# Reshaping an antibody around an exposed tryptophan on a bacterial plasmid stabilization protein

A tryptophan dominates this binding site. It sits in a loop of the target, a bacterial plasmid stabilization protein, with a lysine and a glycine just before it and a glutamate just after. Nearby strands add a phenylalanine, a leucine and a threonine. The site therefore offers a greasy, aromatic patch edged with charge.

Target: MAEYRVFETNQFYKDLTKLAPHRENQIRAKLVKYCYPQIRQEPHFGPNIKRLKGWEPPTWRYRIGDWRFFYEIDEPNKIVSFLTMEHRREAYR

The binder is an antibody Fv, a heavy-chain and a light-chain variable domain.

Starting design: VH: EVQLVESGGGLVRPGRSLRLSCTVSGFTFSDYGMSWVRQAPGKGLEWISFISNKQDGLTKEYAASVKGRFTISRDDSKNIAYLQMNSLKTEDTAVYYCTRDVLKINNGRILKIMQVWGQGTTVTVSS VL: DIQMTQSPSSLSASVGDRVTITCRTSQDINRYLAWYQQKPGKAPKLLIFDASSLHTGVPSRFSGSGSGTVFTLTISSLQPEDFAAYYCQQDRRSPPTFGQGTRLEIK

Co-folded model of the target and the binder:
């Protein structure tokens, strides 16, 4: 059974703490309850997961509602690093 | 081999329109964002427009110098990006390059990296 | 817009010389800086991105350094094919902007 370790970069943590406290709590709860358990088991494919084309290095996005969470995968070490988050209306700017 | 080939440049009078094409080959065009960059004679480089891939929303960006006059678009089925240039001015005289861009995250920002450039097409706006 | 000023505007050098080109920015751009090479009549080529990362296929004699508002491109031992114009470019804020260029000529 392949299991990945999930890490939050300093920037990802910073992005979360810039949200209003109520919103931050809701997002963290969903990340912990749904996103991270899924990613630990299979980060390349699945519900809410998309591999982003035309991005280097290889980058994936996890979707929760209108929010997008971007991550990279270190395959040799089985590490998933969450890099940043963006709201759907502001993503890719 | 990755290639970008611009075409459609020429001599036009001020106030007229011209449409540039960037025909691409050697890669899956629909995966990548594209930019247009121009270089006036004897001058430096000026980025003028960007269009993202469909997955990223086909979003468009313009430099202030061309906003409202120029329109970027793409046809992924034909492997062509376009720049429609309306209300041309003598200041628009330049060699126009298209670029294949990749996106990268660095410290929470999504950056455009203009990796591969075409050979350019010359636009001259003169009376 | 973020202003990018290169120095020197031009220089003459001989094959084998070490050359340093400086790019100064009007605002802090962290490390979001690229360097390009352009030969006469040709399209620019990407040399360096993220201030110091060499693009694929770029010879190791090219190096970049700096952060914030001051950046340098160094060529450690000039080769005949290195005589060209060089441009810095920031991508910290839209629109991306370029320096005015540095022309490197053979002495």

Residues are numbered sequentially along each chain, not by an antibody scheme. The tryptophan is target W55, flanked by K53, G54 and E56; the strand residues are F70, L83 and T84. In the starting model, the heavy-chain does the work: CDR-H3 covers W55, while CDR-H1 and CDR-H2 sit over K53 and G54.

Both the complexes and the binding effects are computed, the effects by scoring modelled interfaces; nothing here was measured. Each candidate is compared with the parent, the best design so far. Try guessing each result from the heading.

## Heavy-chain Q55Y

This CDR-H2 swap is expected to strengthen the complex with the target, and it became the new parent. Q55 had rested on target K50 and L52, its side chain hydrogen-bonding to the backbone of R51 and K53. Y55 settled on K53 alone. Elsewhere, the heavy-chain G108 backbone gained a hydrogen bond to T84 and I110 reached F70 and E86, while D56 lost its hydrogen bond to W55. Tyrosine's broad ring may suit the long lysine side chain.

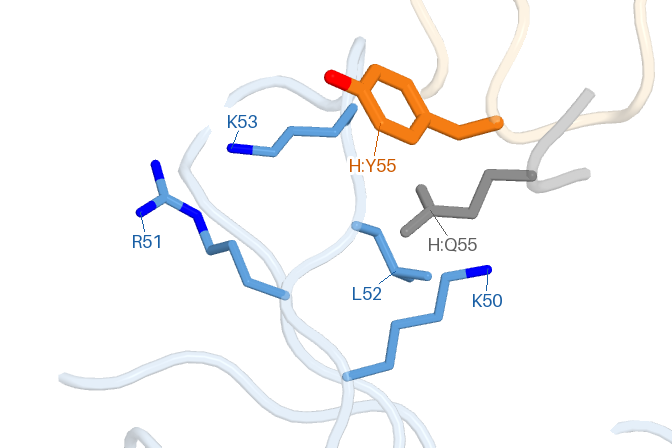
Close-up of heavy-chain Q55Y, with the old side chain in gray, the new one in orange and target residues K50, R51, L52 and K53 in blue. Each close-up shows one of several predicted models, with close polar atoms joined by dashes; some don't hold up in repeat predictions, and the text doesn't count them.

## Heavy-chain I105L

With this CDR-H3 swap, the binder likely ranks far below the parent, which stayed in place. I105 had nestled against target W55, F70, L83 and T84; L105 kept the last three but lost W55. The G108 hydrogen bond to T84 and the I110 contact with E86 went too. Leucine is as greasy as isoleucine and the same size, so the difference in branching is the likely problem.

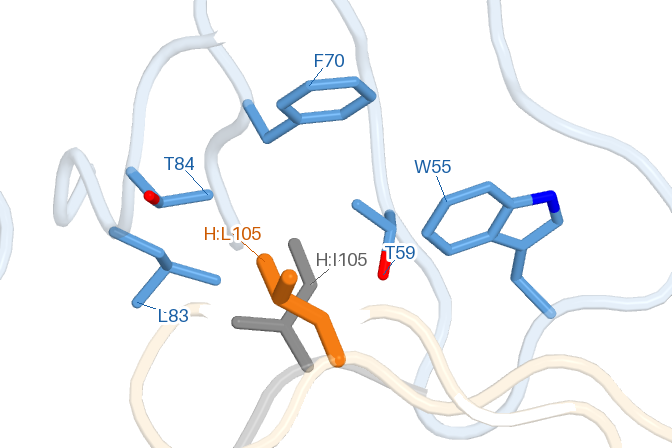
Close-up of heavy-chain I105L with target residues W55, T59, F70, L83 and T84.

## Heavy-chain Y32M + F50L + L103A

Together, these swaps in CDR-H1, CDR-H2 and CDR-H3 appear to have essentially no effect on binding to the target, so the parent was kept. M32 still lay on target G54 but gave up tyrosine's hydrogen bond to E56. Position 50 had no lasting target contact before or after. A103 kept the backbone hydrogen bonds with G54 and E56, and still touched W55. Those backbone bonds don't depend on a large side chain, which may be why the trimming was tolerated.

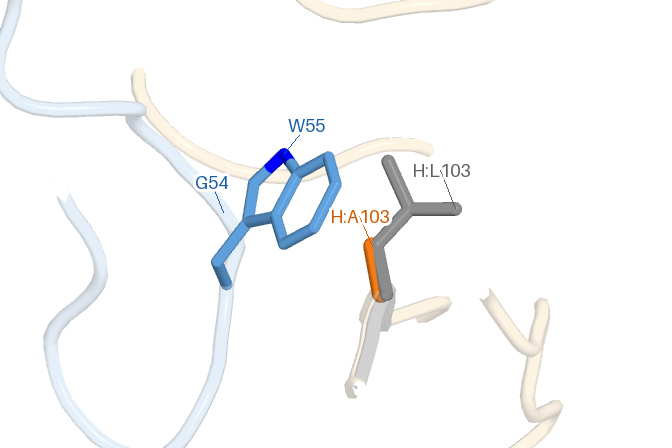
Close-up of heavy-chain L103A with target residues G54 and W55.

## Heavy-chain I105L + I110Q, light-chain R93S

I'd call this trio a clear loser for binding the target, as predicted; the parent stood. In the parent, heavy-chain I105 and I110 both covered W55 and F70, with I105 also on L83 and T84 and I110 on E86. Light-chain R93 only grazed the target's own R93. The model couldn't place any of the three new side chains reliably, so the contacts don't explain the result. Heavy-chain I105L had already scored far worse alone, and polar glutamine may also suit this greasy patch poorly.

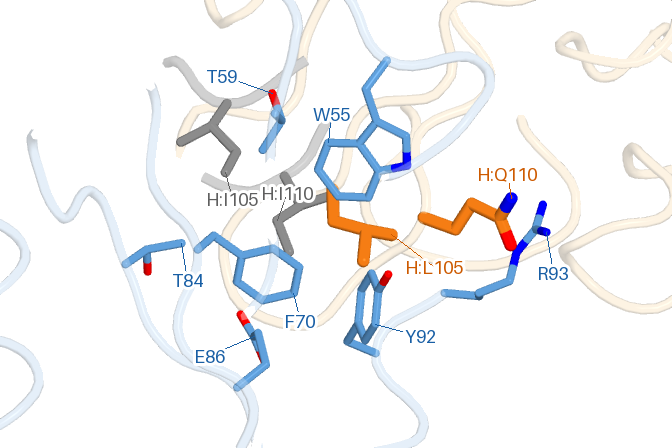
Close-up of heavy-chain I105L and I110Q, laid onto the earlier design's pose, with target residues W55, T59, F70, T84, E86, Y92 and R93.

## Heavy-chain L103R + N107D + I110R

This CDR-H3 combination is expected to weaken the complex with the target severely, and the parent was unchanged. R103 kept its neighbor's backbone bonds to G54 and E56 and its own contact with W55, and D107, like N107, only skirted Q11. At position 110, arginine held W55 and formed a salt bridge with E86, but left F70. V102 picked up G54, while G108 lost its bond to T84. A charged side chain beside greasy F70 is a plausible cost, though the three swaps can't be separated.

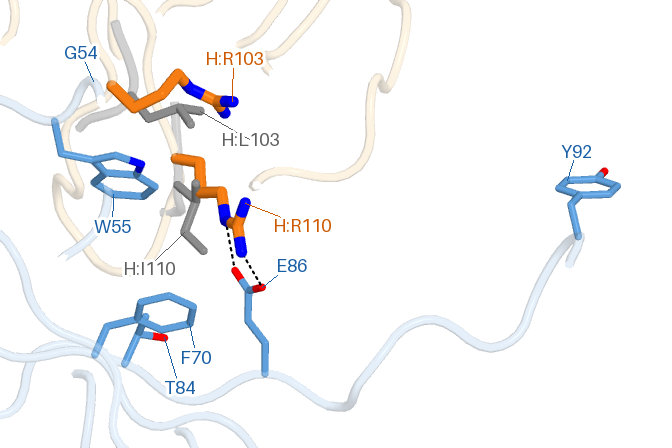
Close-up of heavy-chain I110R and L103R with target residues G54, W55, F70, T84, E86 and Y92.

## Heavy-chain Y55F + I105L, light-chain S94Y

With these three swaps, the binder likely ranks far below the parent, which was retained. F55 stayed on target K53, and L105 this time kept all four of isoleucine's contacts. Light-chain Y94, in CDR-L3, came only marginally near target R93. The losses lay elsewhere on the heavy-chain: N53's hydrogen bond to the K53 backbone, G108's to T84, and I110's contact with F70. Leucine's different shape at 105 may again be involved, even with its contacts listed as intact.

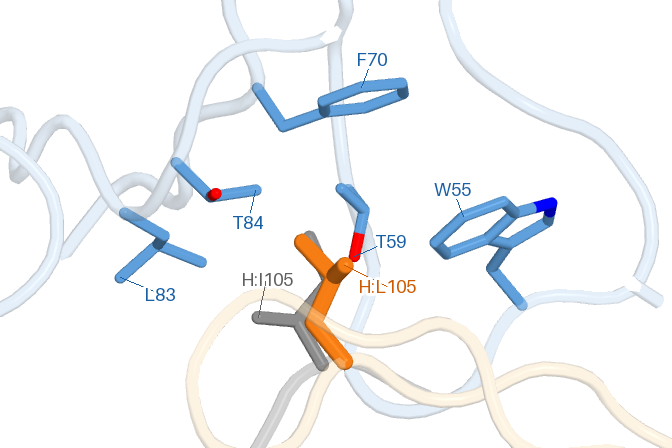
Close-up of heavy-chain I105L with target residues W55, T59, F70, L83 and T84.

## Heavy-chain D101E + L103Y, light-chain R93K

This set appears to improve binding to the target, and all three swaps were carried into the new parent. Y103 kept the backbone hydrogen bonds with G54 and E56 and still covered W55. The other two positions, in CDR-H3 and CDR-L3, had been marginal: heavy-chain E101 no longer came near G54, nor light-chain K93 near target R93. A larger side chain against W55 may have helped, but no single swap can be credited.

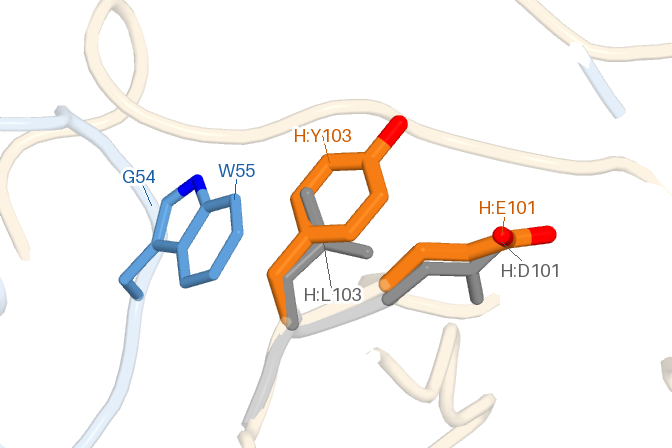
Close-up of heavy-chain L103Y and D101E with target residues G54 and W55.

## Heavy-chain Y103R

I'd call this CDR-H3 swap roughly neutral for binding the target, on the predictions, so Y103 stayed in the parent. R103 kept the backbone bonds to G54 and E56 and the contact with W55, and also reached target Y92. Against that, K104 lost its hydrogen bond to the E56 backbone and Q115 its bond to E56. Arginine's long chain can lie against aromatic rings, which may have offset those losses.

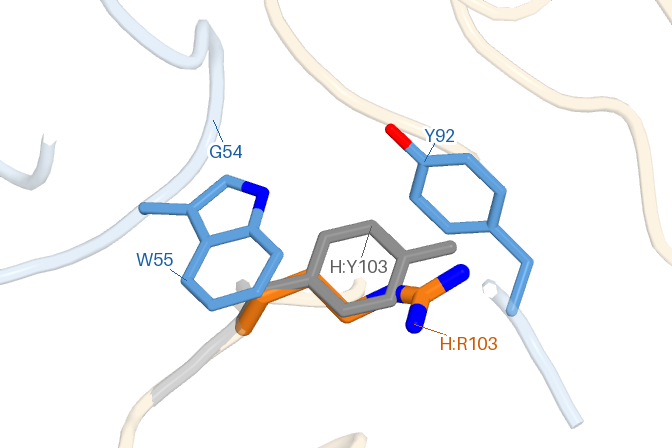
Close-up of heavy-chain Y103R with target residues G54, W55 and Y92.

## Heavy-chain Y32V, light-chain D91K + R92F

These swaps together are expected to weaken the complex with the target, and the parent held. Heavy-chain Y32 had rested on G54 and hydrogen-bonded to E56; V32 only brushed G54. K104 also lost its bond to the E56 backbone. On the light-chain, K91 remained at the margin of target R93, while F92 newly covered that arginine and bonded to it through its backbone. Valine is smaller than tyrosine and can't hydrogen-bond through its side chain, which may have contributed.

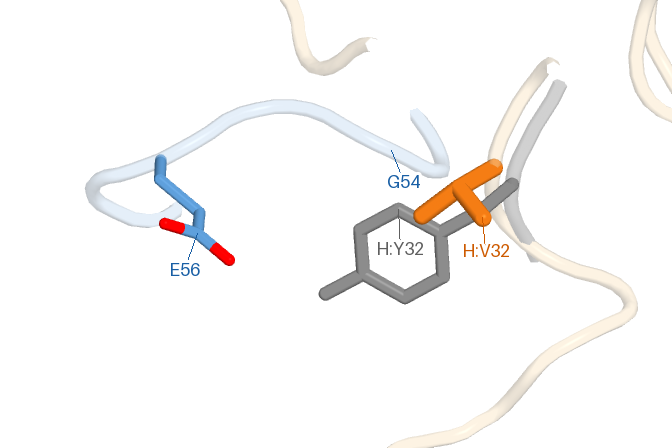
Close-up of heavy-chain Y32V with target residues G54 and E56.

## Heavy-chain Y32F + Y103W + I105L

With this trio, the binder likely ranks far below the parent, which was kept. The packing looked much the same: F32 on G54, W103 on W55 with its backbone bonds intact, and L105 on W55, F70, L83 and T84. Y32's hydrogen bond to E56 and G108's to T84 disappeared, while the light-chain D91 backbone gained one to target R93. These changes hardly account for so large a drop; I105L, already poor alone, is the likeliest contributor.

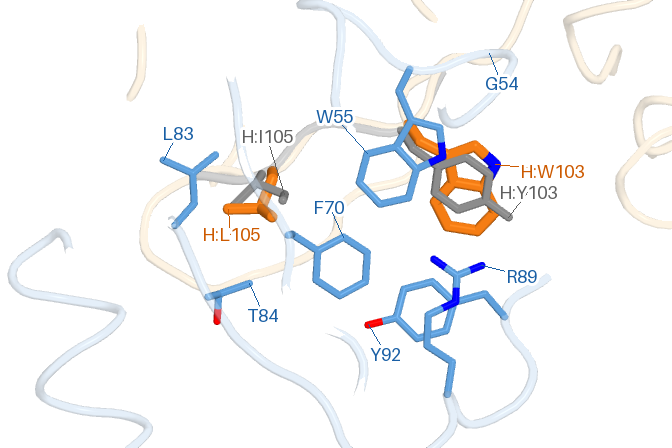
Close-up of heavy-chain Y103W and I105L with target residues G54, W55, F70, L83, T84, R89 and Y92.

## Heavy-chain I110L

This single CDR-H3 swap appears to impair binding to the target, so I110 remained. Isoleucine had bridged W55 and F70 in the current parent; leucine kept W55 but lost F70. With size and greasiness so similar, side-chain shape is the probable reason.

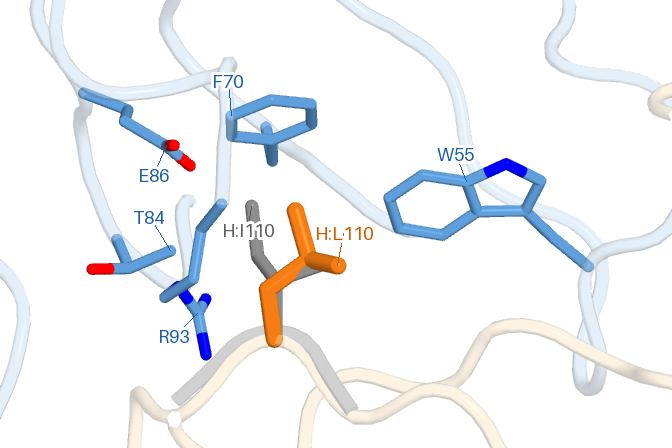
Close-up of heavy-chain I110L with target residues W55, F70, T84, E86 and R93.

## Heavy-chain Y32F + Y55D + V102Q

I'd call this combination a loser for binding the target, again by prediction, and the parent was untouched. F32 stayed on G54 without the bond to E56. D55 stayed on K53 and added a salt bridge to it, and Q102 kept valine's contact with E56. Three other hydrogen bonds vanished: N53 to the K53 backbone, K104 to the E56 backbone, and Q115 to E56. The new charge pair probably didn't compensate for that lost polar network.

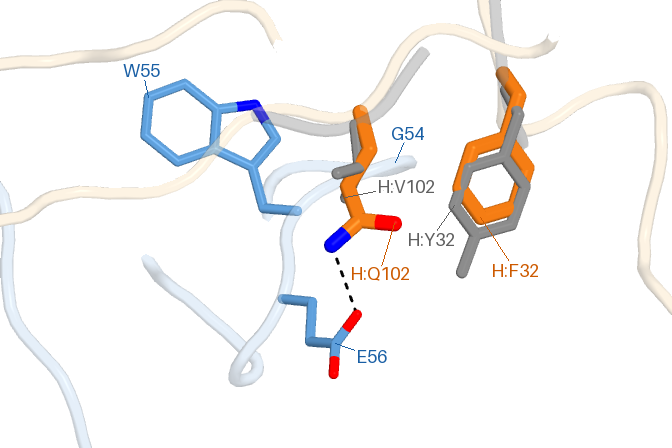
Close-up of heavy-chain Y32F and V102Q with target residues G54, W55 and E56.

## Heavy-chain G108K

This CDR-H3 swap is expected to weaken the complex with the target, and G108 was kept. The glycine's backbone had hydrogen-bonded to T84. Lysine lost that bond, lay on Q11 instead and formed a salt bridge with D15. Glycine has no side chain, so adding a long one may have disturbed a close backbone approach.

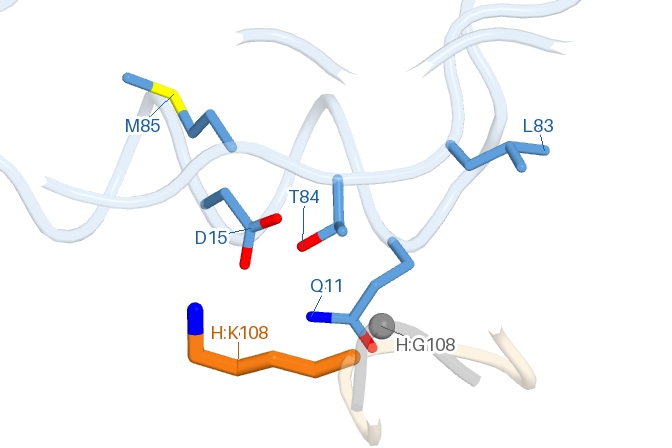
Close-up of heavy-chain G108K with target residues Q11, D15, L83, T84 and M85.

## Light-chain D91E

With this CDR-L3 swap, the binder likely ranks about alongside the parent, which stayed as it was. D91 had only a marginal contact with target R93, and E91 had none that lasted. Heavy-chain Q115 also lost its bond to E56. The swap preserves the negative charge at a spot that contributed little, which fits a flat result.

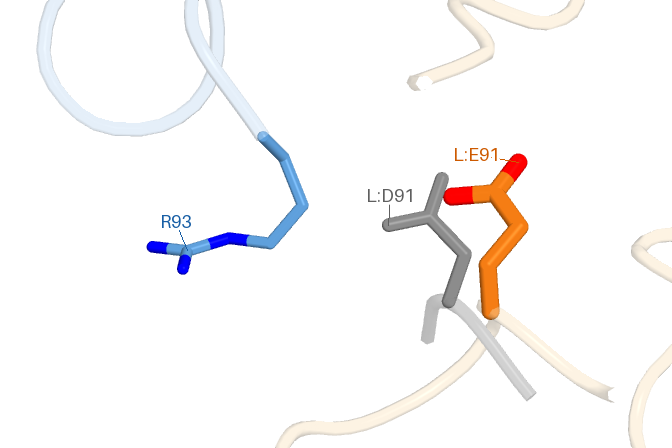
Close-up of light-chain D91E with target residue R93.

## Heavy-chain N53W

This CDR-H2 swap appears to impair binding to the target badly, and N53 was retained. The asparagine side chain had hydrogen-bonded to the K53 backbone; W53 lay against K53 instead. D31 gained a salt bridge with K53 and Y32 a contact with E56, but K104 lost its bond to the E56 backbone. Tryptophan is much bulkier than asparagine and may simply be too big here.

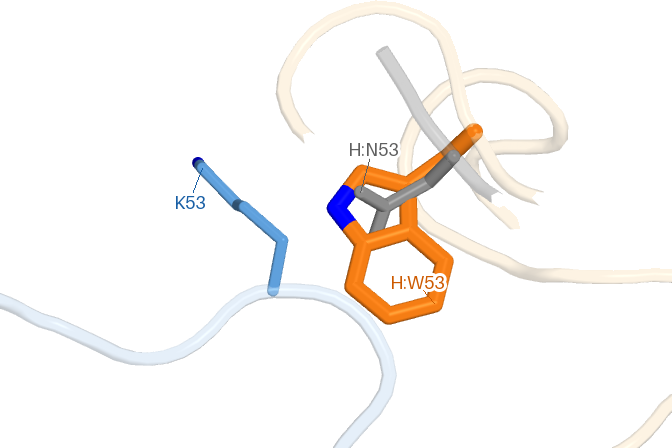
Close-up of heavy-chain N53W with target residue K53.

## Heavy-chain V102I

I'd call this CDR-H3 swap about neutral for binding the target, in prediction, so V102 stayed. Both side chains rested on E56, with no other contact change. Isoleucine is only slightly larger and equally greasy, so little difference is unsurprising.

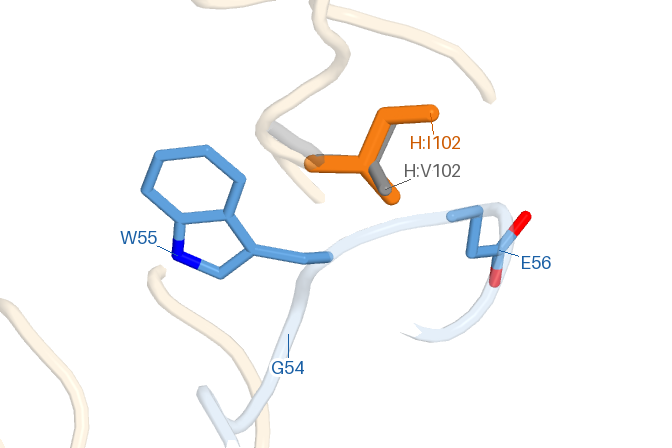
Close-up of heavy-chain V102I with target residues G54, W55 and E56.

## Heavy-chain I105F

This CDR-H3 swap is expected to weaken the complex with the target drastically, and the parent kept I105. F105 held L83 and T84 but lost W55 and F70. N53's hydrogen bond to the K53 backbone and G108's to T84 went as well. Phenylalanine's larger, flat ring probably doesn't fit the space isoleucine fills.

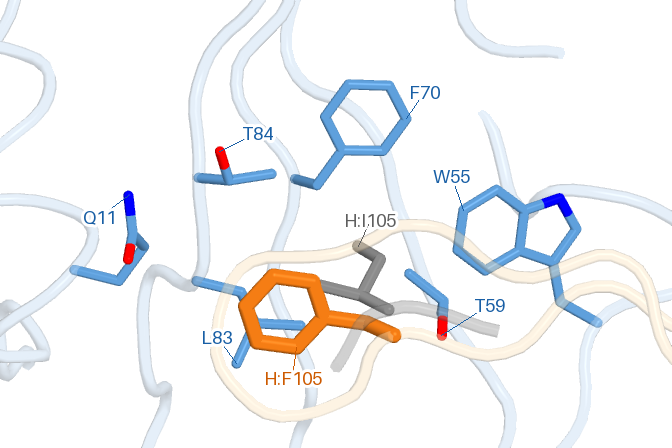
Close-up of heavy-chain I105F with target residues Q11, W55, T59, F70, L83 and T84.

## The overall best design

The best design carries heavy-chain Q55Y, D101E and L103Y plus light-chain R93K, and is predicted to bind better than the starting design.

Final design: VH: EVQLVESGGGLVRPGRSLRLSCTVSGFTFSDYGMSWVRQAPGKGLEWISFISNKYDGLTKEYAASVKGRFTISRDDSKNIAYLQMNSLKTEDTAVYYCTREVYKINNGRILKIMQVWGQGTTVTVSS VL: DIQMTQSPSSLSASVGDRVTITCRTSQDINRYLAWYQQKPGKAPKLLIFDASSLHTGVPSRFSGSGSGTVFTLTISSLQPEDFAAYYCQQDRKSPPTFGQGTRLEIK

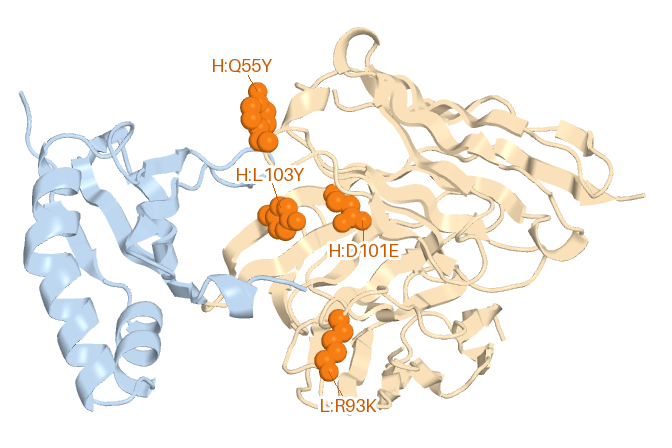
The whole final complex, with the target in pale blue, the binder in pale orange and the side chains that differ from the start as orange spheres.

## What this target wants from a binder

The predictions favor a heavy-chain-led interface built around target W55. Its firmest requirement is isoleucine at heavy-chain 105, against W55, F70, L83 and T84: leucine and phenylalanine each scored far worse alone. Isoleucine is also preferred at 110, where leucine alone was worse; glutamine and arginine appeared only in poor combinations.

Around that core, keep glycine at 108, where the backbone can meet T84, and a compact asparagine at 53, whose side chain reaches the K53 backbone. Tyrosine at 55 beat glutamine over K53; phenylalanine and aspartate there were tried only in company, so their own effects are unknown.

Position 103 is more forgiving. Its backbone bonds G54 and E56, and tyrosine and arginine scored about equally over W55, although tyrosine's gain over leucine came alongside other swaps. At 102, small greasy valine and isoleucine were equivalent. Tyrosine at 32 offers E56 a hydrogen bond, but its value is unsettled: methionine was tolerated in one combination, while valine and phenylalanine appeared in weaker ones.

On the light-chain, 91 accepted either acid, and nothing tried there showed a clear benefit of its own. Above all, avoid reshaping the isoleucine core, and don't count on a new salt bridge to repay lost packing or backbone hydrogen bonds.